# Tuning an antibody Fv against nucleoside 2-deoxyribosyltransferase

The target, a nucleoside 2-deoxyribosyltransferase from Bacillota: MKVYIASKYIAHKKINNEIYQALKNNGIDAFLPETINNNATDKENMLLVSEKCFSEIEICDIILAVCPFGKSVSCEIGYAIALKKKYFPNKKIIALNIDFKEEAMLYPYIDISVNGISELISVLKSIV

The starting Fv: VH: EVQLVQSGAEVKKPGSSVKVSCKASGGTFIIAYFSWVRQAPGQGLEWMGVIKVLFGTTNYAQKFQGRVTITADESTSTAYMELSSLRSEDTAVYYCARSDNTVLAIDSWGQGTLVTVSS VL: NFMLTQPHSVSESPGKTVTISCTRSSGNIEVTGVQWYQQRPGSAPTTVIYESNKRASGVPDRFSGSIDSSSNSASLTISGLKTEDEADYYCQSYNVGLKIVVFGGGTKLTVL

Folding the sequences together gives this model.
């Protein structure tokens, strides 16, 4: 099982690290996009970051949307929806601490909503 | 662990074409990249091009643009490389190489296929 | 596009440490990183180092990789050198703008 952590880098730094450690401690492989080393101030570095993130979304089993989130995470979820519809119907989109319910492009595609890290781990273990 | 098994050695005449196959076992084929890398006798490694299987998109080294075609068949988990208008300098061992990442770091190599171009 | 420059050959005695350099001619080597491949005579290459400093599965911990940003170079270091390490070594990097792979010219390691 491989989890892509779709989250704001700065605003969620603490919870992102807690999620990553909880997944690791439970033997669940995870990708944390903020670990990509770059400045993202020129187009070449931005392309490297985005290509890496899209590639990791392609190979993951679970997209974990850490709420609240902005433009970049919304794009990552949109890509995951497309992949699920056309290529990988078993890919799951999980929302952690979901804070929206009337976003037509996002809400209907959330497979599972959880609150807090303990519930997240419990749900991920049940999917296996 | 991914294993790559290539088709056997070939002897070709100048002006003809060759198509080399690379069958993958293990791993997930649809998410992979397959590069083709050749090595002329006594020479170094020369990258020819790549296919991203999921989208069927290719990128070729400029030297081979117009002569090389890389394809993939998902139903057989097999990548192919076809090189046309063969010349004697195309005599080389041709390797397929698998990656699952965007910087094309190779995680598996095929055993190589010797293609000899002689009159 | 950029080039990757390696020394043509290096040699060292068993038990010693050898370092093989790989210098990128333009663009920041650290952005896409460097891979290292080992090729013994008559064999296909095998991956030794990926993502600049990570060992591939089954590769001994005496193999290590590093980046020196100031010289825009990568290094493969082999400590406790063994006769079985005698091979050709290739570095590889990626041009993200052109979406192409570049190999270095290769380095023949001789264990004397």
């Amino acid at each position: 099982m491989k989890v892509y952590i779709a989250s704001k880098y700065i605003a969620h730094k603490k919870i992102n690290n807690e999620i990553y450690q909880a997944l690791k401690n439970n033997g669940i492989d995870a990708f944390l996009p903020e670990t990509i080393n770059n400045n993202a101030t020129d187009k070449e570095n931005m392309l490297l970051v985005s290509e890496k993130c899209f590639s990791e979304i392609e190979i993951c089993d679970i997209i974990l949307a850490v709420c609240p989130f902005g433009k970049s995470v919304s794009c990552e979820i949109g890509y995951a929806i497309a992949l699920k519809k056309k290529y990988f119907p078993n890919k799951k989109i999980i929302a952690l601490n979901i804070d929206f319910k009337e976003e037509a492009m996002l809400y209907p595609y959330i497979d599972i909503s959880v609150n807090g890290i303990s519930e997240l781990i419990s749900v991920l273990k049940s999917i296996v | 662990e991914v294993q790559l098994v290539q088709s056997g050695a070939e002897v070709k005449k100048p002006g003809s074409s060759v198509k080399v196959s690379c069958k993958a076992s293990g791993g997930t084929f649809i998410i992979a990249y397959f590069s083709w890398v050749r090595q002329a006798p006594g020479q170094g490694l020369e990258w020819m091009g790549v296919i991203k299987v999921l989208f069927g998109t290719t990128n070729y080294a400029q030297k081979f643009q117009g002569r090389v075609t890389i394809t993939a068949d998902e139903s057989t988990s097999t990548a192919y490389m076809e090189l046309s208008s063969l010349r004697s300098e195309d005599t080389a061992v041709y390797y397929c190489a698998r990656s699952d990442n965007t910087v094309l770091a190779i995680d598996s190599w095929g055993q190589g296929t010797l293609v000899t171009v002689s009159s | 596009n950029f080039m990757l420059t390696q020394p043509h050959s290096v040699s060292e005695s068993p038990g010693k440490t050898v370092t093989i350099s790989c210098t990128r001619s333009s663009g920041n080597i650290e952005v896409t990183g460097v891979q290292w491949y080992q090729q013994r005579p008559g064999s296909a290459p095998t991956t030794v180092i990926y993502e600049s400093n990570k060992r591939a599965s089954g590769v001994p911990d005496r193999f290590s990789g590093s980046i020196d940003s100031s010289s825009n170079s990568a290094s493969l270091t082999i400590s406790g050198l063994k006769t079985e390490d005698e091979a050709d070594y290739y570095c590889q990097s990626y041009n993200v703008g052109l979406k192409i792979v570049v190999f270095g010219g290769g380095t023949k390691l001789t264990v004397l």

The site is mostly helical and mixes charged with hydrophobic side chains. At the start, VH Ile30, Ile31 and Leu54 cover a patch formed by the target's Ile59, Tyr87 and Phe88. Beside it, VH Lys52 makes a salt bridge with Glu58, while VH Thr102 rests on Glu51. VL Val31 and Thr32 meet Leu48, and VL Val96 meets Glu44.

Binder residues are marked VH or VL, and unmarked ones belong to the target. Numbering runs sequentially along each chain and follows no antibody scheme. Every structure and outcome here is computed, not measured in an assay.

1. What happens with VH K52Y, which trades a charge for a ring in CDR-H2? Prediction: a loss. The lysine pairs with the target's Glu58, and a neutral tyrosine cannot replace that salt bridge. The new ring's position is uncertain, but the missing charge is a likely cause. The starting design remains the running best.

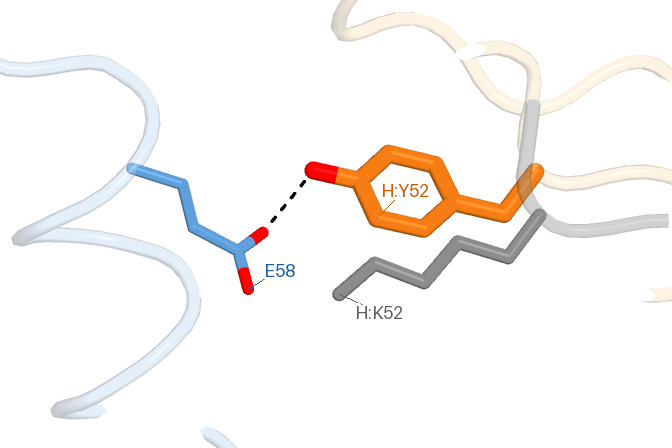
VH K52Y beside target Glu58, with the old side chain in gray, the new one in orange and the target in blue. In every panel, a dashed line is a polar contact in that particular model; the discussion ignores those that don't recur across predictions.

2. How does VH F55K, a ring traded for a charge in the same loop, fare? Prediction: this mutant loses ground and is dropped. The phenylalanine only grazes Glu58 and Tyr79, and the lysine cannot be placed reliably, so the contacts explain little. A nearby glutamate is apparently not enough to make a positive charge useful.

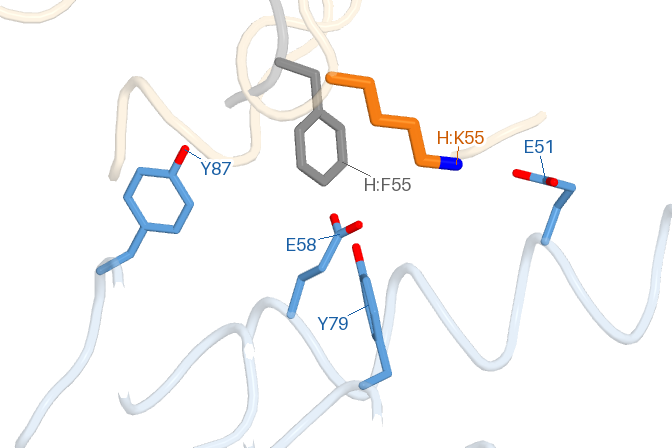
VH F55K with target Glu51, Glu58, Tyr79 and Tyr87.

3. What does VH T102V do in CDR-H3? Prediction: a gain, making this the running best. Valine is close to threonine in shape, with a methyl in place of the hydroxyl. It keeps the contact with Glu51 and adds the target's Lys52, probably because it suits the carbon stems of these charged residues. A backbone hydrogen bond also appears between VH Asp100 and Ser55.

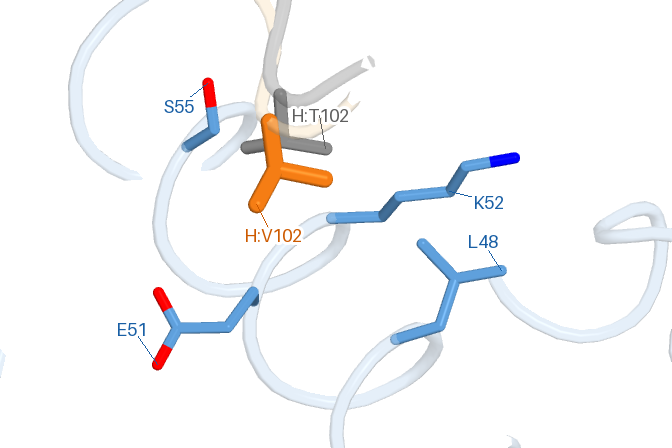
VH T102V with target Leu48, Glu51, Lys52 and Ser55.

4. What comes of moving a side-chain branch in CDR-H1 with VH I31L? Prediction: the swap brings a gain and is kept. Leucine still lies against Glu58 and Ile59 but gives up Phe88, which VH Leu54 picks up. VH Phe55 settles against Tyr87, and the VH Asp100 hydrogen bond disappears. The benefit may come from a better collective fit around the target's aromatic rings.

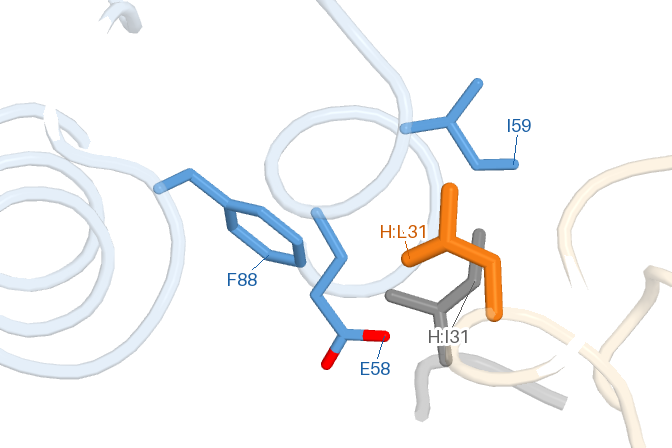
VH I31L with target Glu58, Ile59 and Phe88.

5. How does the interface respond to VH L54R in CDR-H2? Prediction: a large loss, so leucine stays. It nestles against Glu58, Tyr87 and Phe88, whereas arginine has no well-defined placement. Arginine could in principle pair with the glutamate, but the neighbouring rings seem to favor a compact hydrophobic partner.

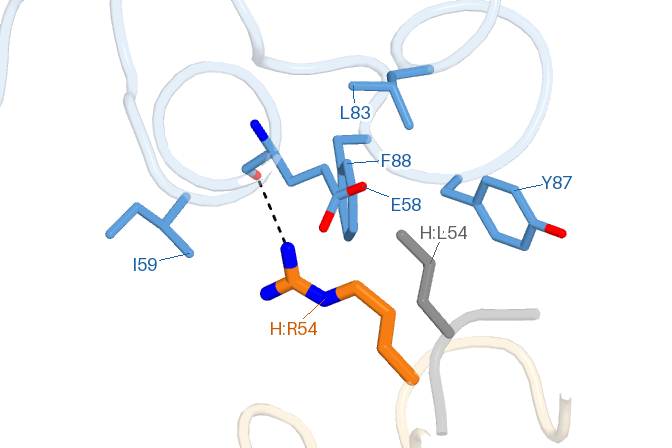
VH L54R with target Glu58, Ile59, Leu83, Tyr87 and Phe88.

6. What if VL G97F puts a ring into CDR-L3? Prediction: a gain, and the swap joins the running best. Glycine hardly reaches Glu44, while phenylalanine spreads across Lys43, Glu44 and Leu47, plausibly burying surface that was left open. CDR-L1 also engages Glu44, through a salt bridge from VL Arg24 and packing by VL Val31.

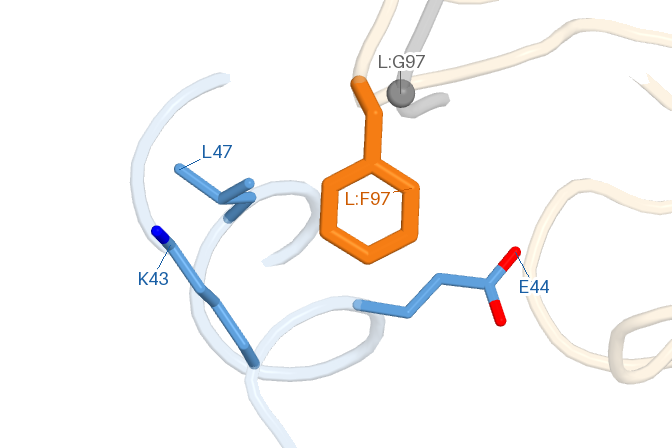
VL G97F with target Lys43, Glu44 and Leu47.

7. What is the effect of VH T28R + VL T32V, in CDR-H1 and CDR-L1? Prediction: together they give a gain, and both carry forward. VH Arg28 brushes Ile59 and Phe88, where threonine had no lasting contact. VL Val32 only skims Glu44 and Leu48, although its predecessor sat against Leu48. VL Val31 also leaves Leu48, while VL Asn28 gains a backbone hydrogen bond to Glu44. That bond may help, but neither swap can be credited alone.

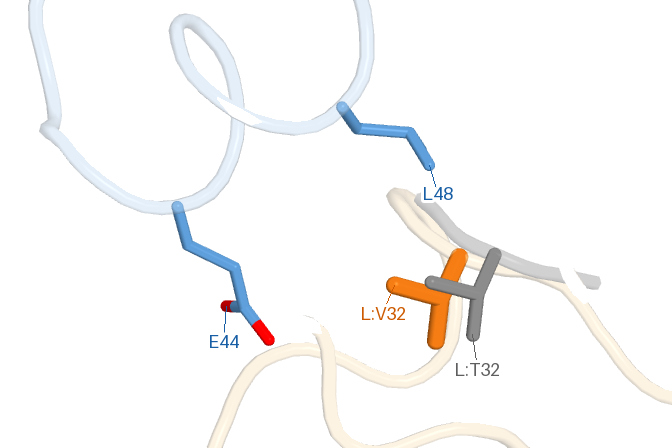
VL T32V with target Glu44 and Leu48.

8. Where does VH K52W + VL V31L take the design? Prediction: to a large loss, and neither swap is kept. In CDR-L1, leucine extends valine's contact with Asn45 to Glu44 and Leu48. The tryptophan, however, exchanges the Glu58 salt bridge for glancing contact with Glu58 and Tyr79, and VH Phe55 comes off Leu83. Given the earlier VH K52Y result, the broken salt bridge is the leading suspect.

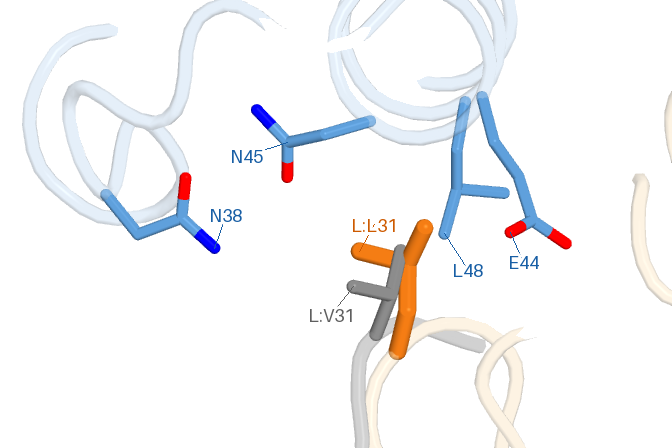
VL V31L with target Asn38, Glu44, Asn45 and Leu48.

9. What about redistributing bulk in CDR-H1 with VH L31W + Y33G? Prediction: the loss is large, and the running best stands. Tryptophan meets Ile59 as leucine does, while glycine gives up tyrosine's faint touch on Ser55. Elsewhere, VH Lys52 loses its salt bridge, VH Leu54 leaves Tyr87 and VL Val96 leaves Leu48. This suggests that the pair disturbs how the whole Fv sits.

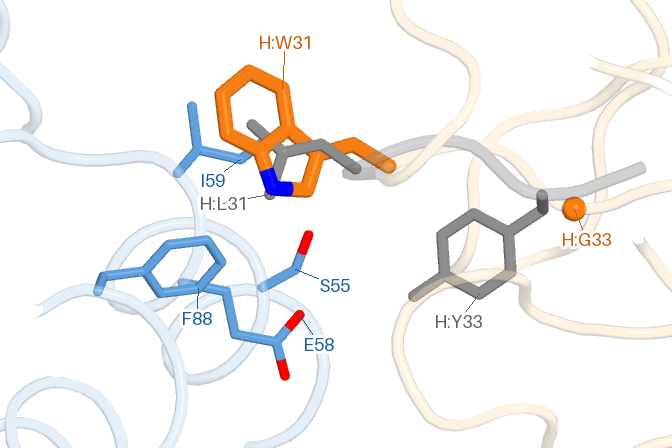
VH L31W + Y33G with target Ser55, Glu58, Ile59 and Phe88.

10. How does VH Y33L do on its own? Prediction: essentially no change, so tyrosine is retained. Its light contact with Ser55 goes, and leucine finds no stable partner on the target. The ring thus looks dispensable, though that does not show that glycine, with its extra backbone freedom, is harmless here.

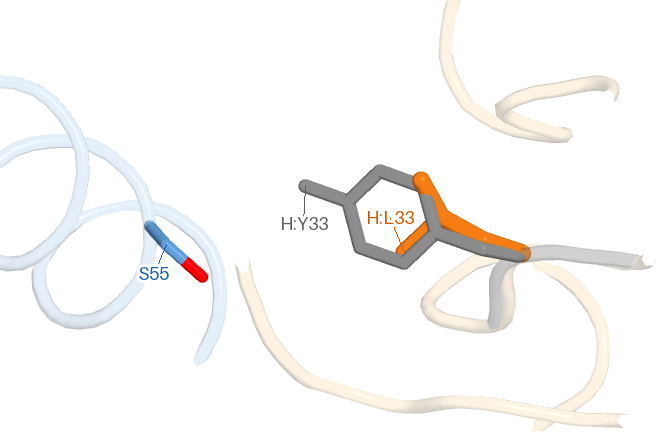
VH Y33L with target Ser55.

11. What follows when VL V96I adds a carbon in CDR-L3? Prediction: about level with the running best, which keeps its valine. Both side chains lie against Glu44, Leu47 and Leu48, so the added bulk reaches nothing new. The VL Asn28 hydrogen bond to Glu44 vanishes at no clear cost, suggesting that it is not essential.

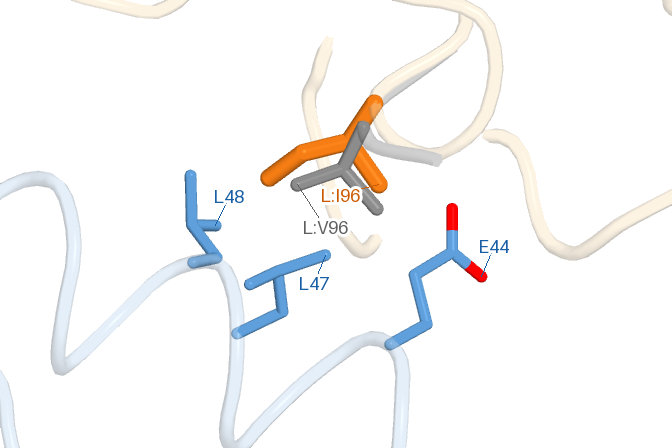
VL V96I with target Glu44, Leu47 and Leu48.

12. How does VH L31A + VL G27D compare? Prediction: this mutant suffers a large loss and is set aside. Alanine scarcely reaches Ile59, which leucine covers. In CDR-L1, aspartate replaces a glycine at the edge of Glu44, bringing like charges together. The VL Asn28 hydrogen bond and the contact of VL Val96 with Leu48 also go. Lost packing and repulsion are both plausible causes, and this mutant cannot separate them.

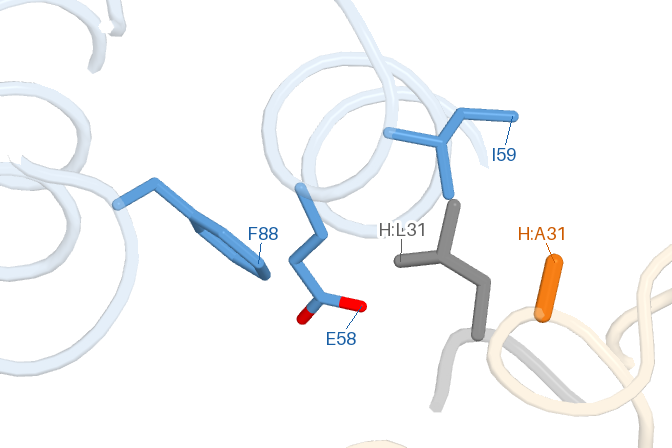
VH L31A with target Glu58, Ile59 and Phe88.

13. What do the tyrosines of VH F55Y + VL V96Y bring? Prediction: a large loss, leaving the running best unchanged. VH Tyr55 keeps Tyr87 and hydrogen-bonds to Tyr79, but lacks phenylalanine's packing against Glu58 and Leu83. VL Tyr96 holds Leu48 while losing Glu44 and Leu47. VL Val31 regains Leu48, but VH Val102 parts from the target's Lys52 and the VL Asn28 bond breaks. The new contacts apparently cannot repay the lost fit, and either swap could be responsible.

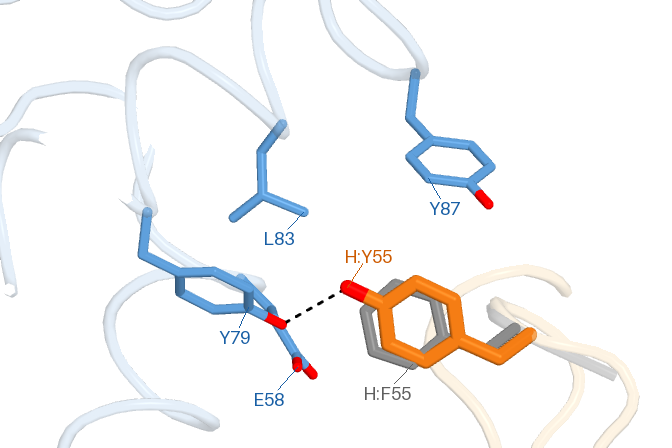
VH F55Y with target Glu58, Tyr79, Leu83 and Tyr87.

14. What results from VH I30L + VL F97D? Prediction: a loss, and the pair is not adopted. In CDR-H1, leucine firms up isoleucine's marginal contact with Phe88. The aspartate, though, keeps none of the ring's hold on Lys43, Glu44 and Leu47. VH Phe55 also slips off Leu83, and the VL Asn28 bond is lost. Since VL G97F helped by itself, removing that ring is the likelier cause.

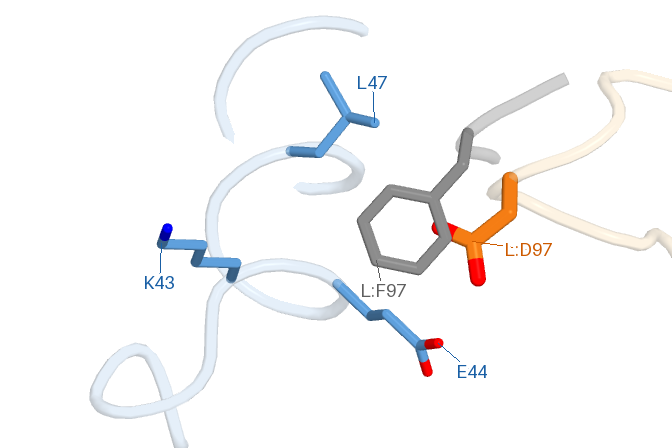
VL F97D with target Lys43, Glu44 and Leu47.

The best design overall is mutant 7, which carries VH T28R + I31L + T102V and VL T32V + G97F. It shows a large predicted gain over the start, and its interface is modelled with confidence.

Its sequence: VH: EVQLVQSGAEVKKPGSSVKVSCKASGGRFILAYFSWVRQAPGQGLEWMGVIKVLFGTTNYAQKFQGRVTITADESTSTAYMELSSLRSEDTAVYYCARSDNVVLAIDSWGQGTLVTVSS VL: NFMLTQPHSVSESPGKTVTISCTRSSGNIEVVGVQWYQQRPGSAPTTVIYESNKRASGVPDRFSGSIDSSSNSASLTISGLKTEDEADYYCQSYNVFLKIVVFGGGTKLTVL

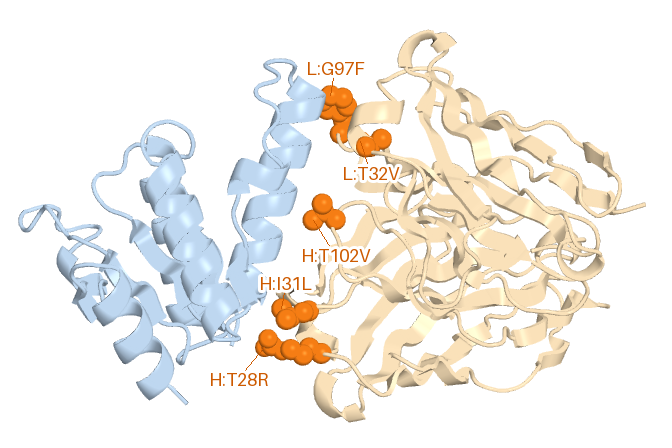
The whole final complex, with the target in pale blue, the binder in pale orange and the side chains that differ from the start as orange spheres.

So what does this target want? On the VH side, the predictions favor a lysine at position 52 to pair with Glu58, accompanied by well-fitted hydrophobic side chains: VH Leu31 on Ile59, VH Leu54 on Tyr87 and Phe88, and VH Phe55 on Leu83 and Tyr87. A small nonpolar residue, VH Val102, suits the target's Glu51 and Lys52.

On the VL side, they favor valine or isoleucine at position 96 and phenylalanine at 97, against the helix running from Lys43 to Leu48. VL Val31 rests on Asn45, while VL Arg24 and Asn28 offer polar contacts to Glu44.

The predictions argue against aromatic replacements for VH Lys52 and positive charges at VH 54 or 55. With less certainty, because the swaps come in pairs, they also disfavor aspartate at VL 27 or 97, very small or very large residues at VH 31, and tyrosine at VH 55 or VL 96. Charged as this site is, each single swap that brings a predicted gain adds or reshapes a hydrophobic side chain.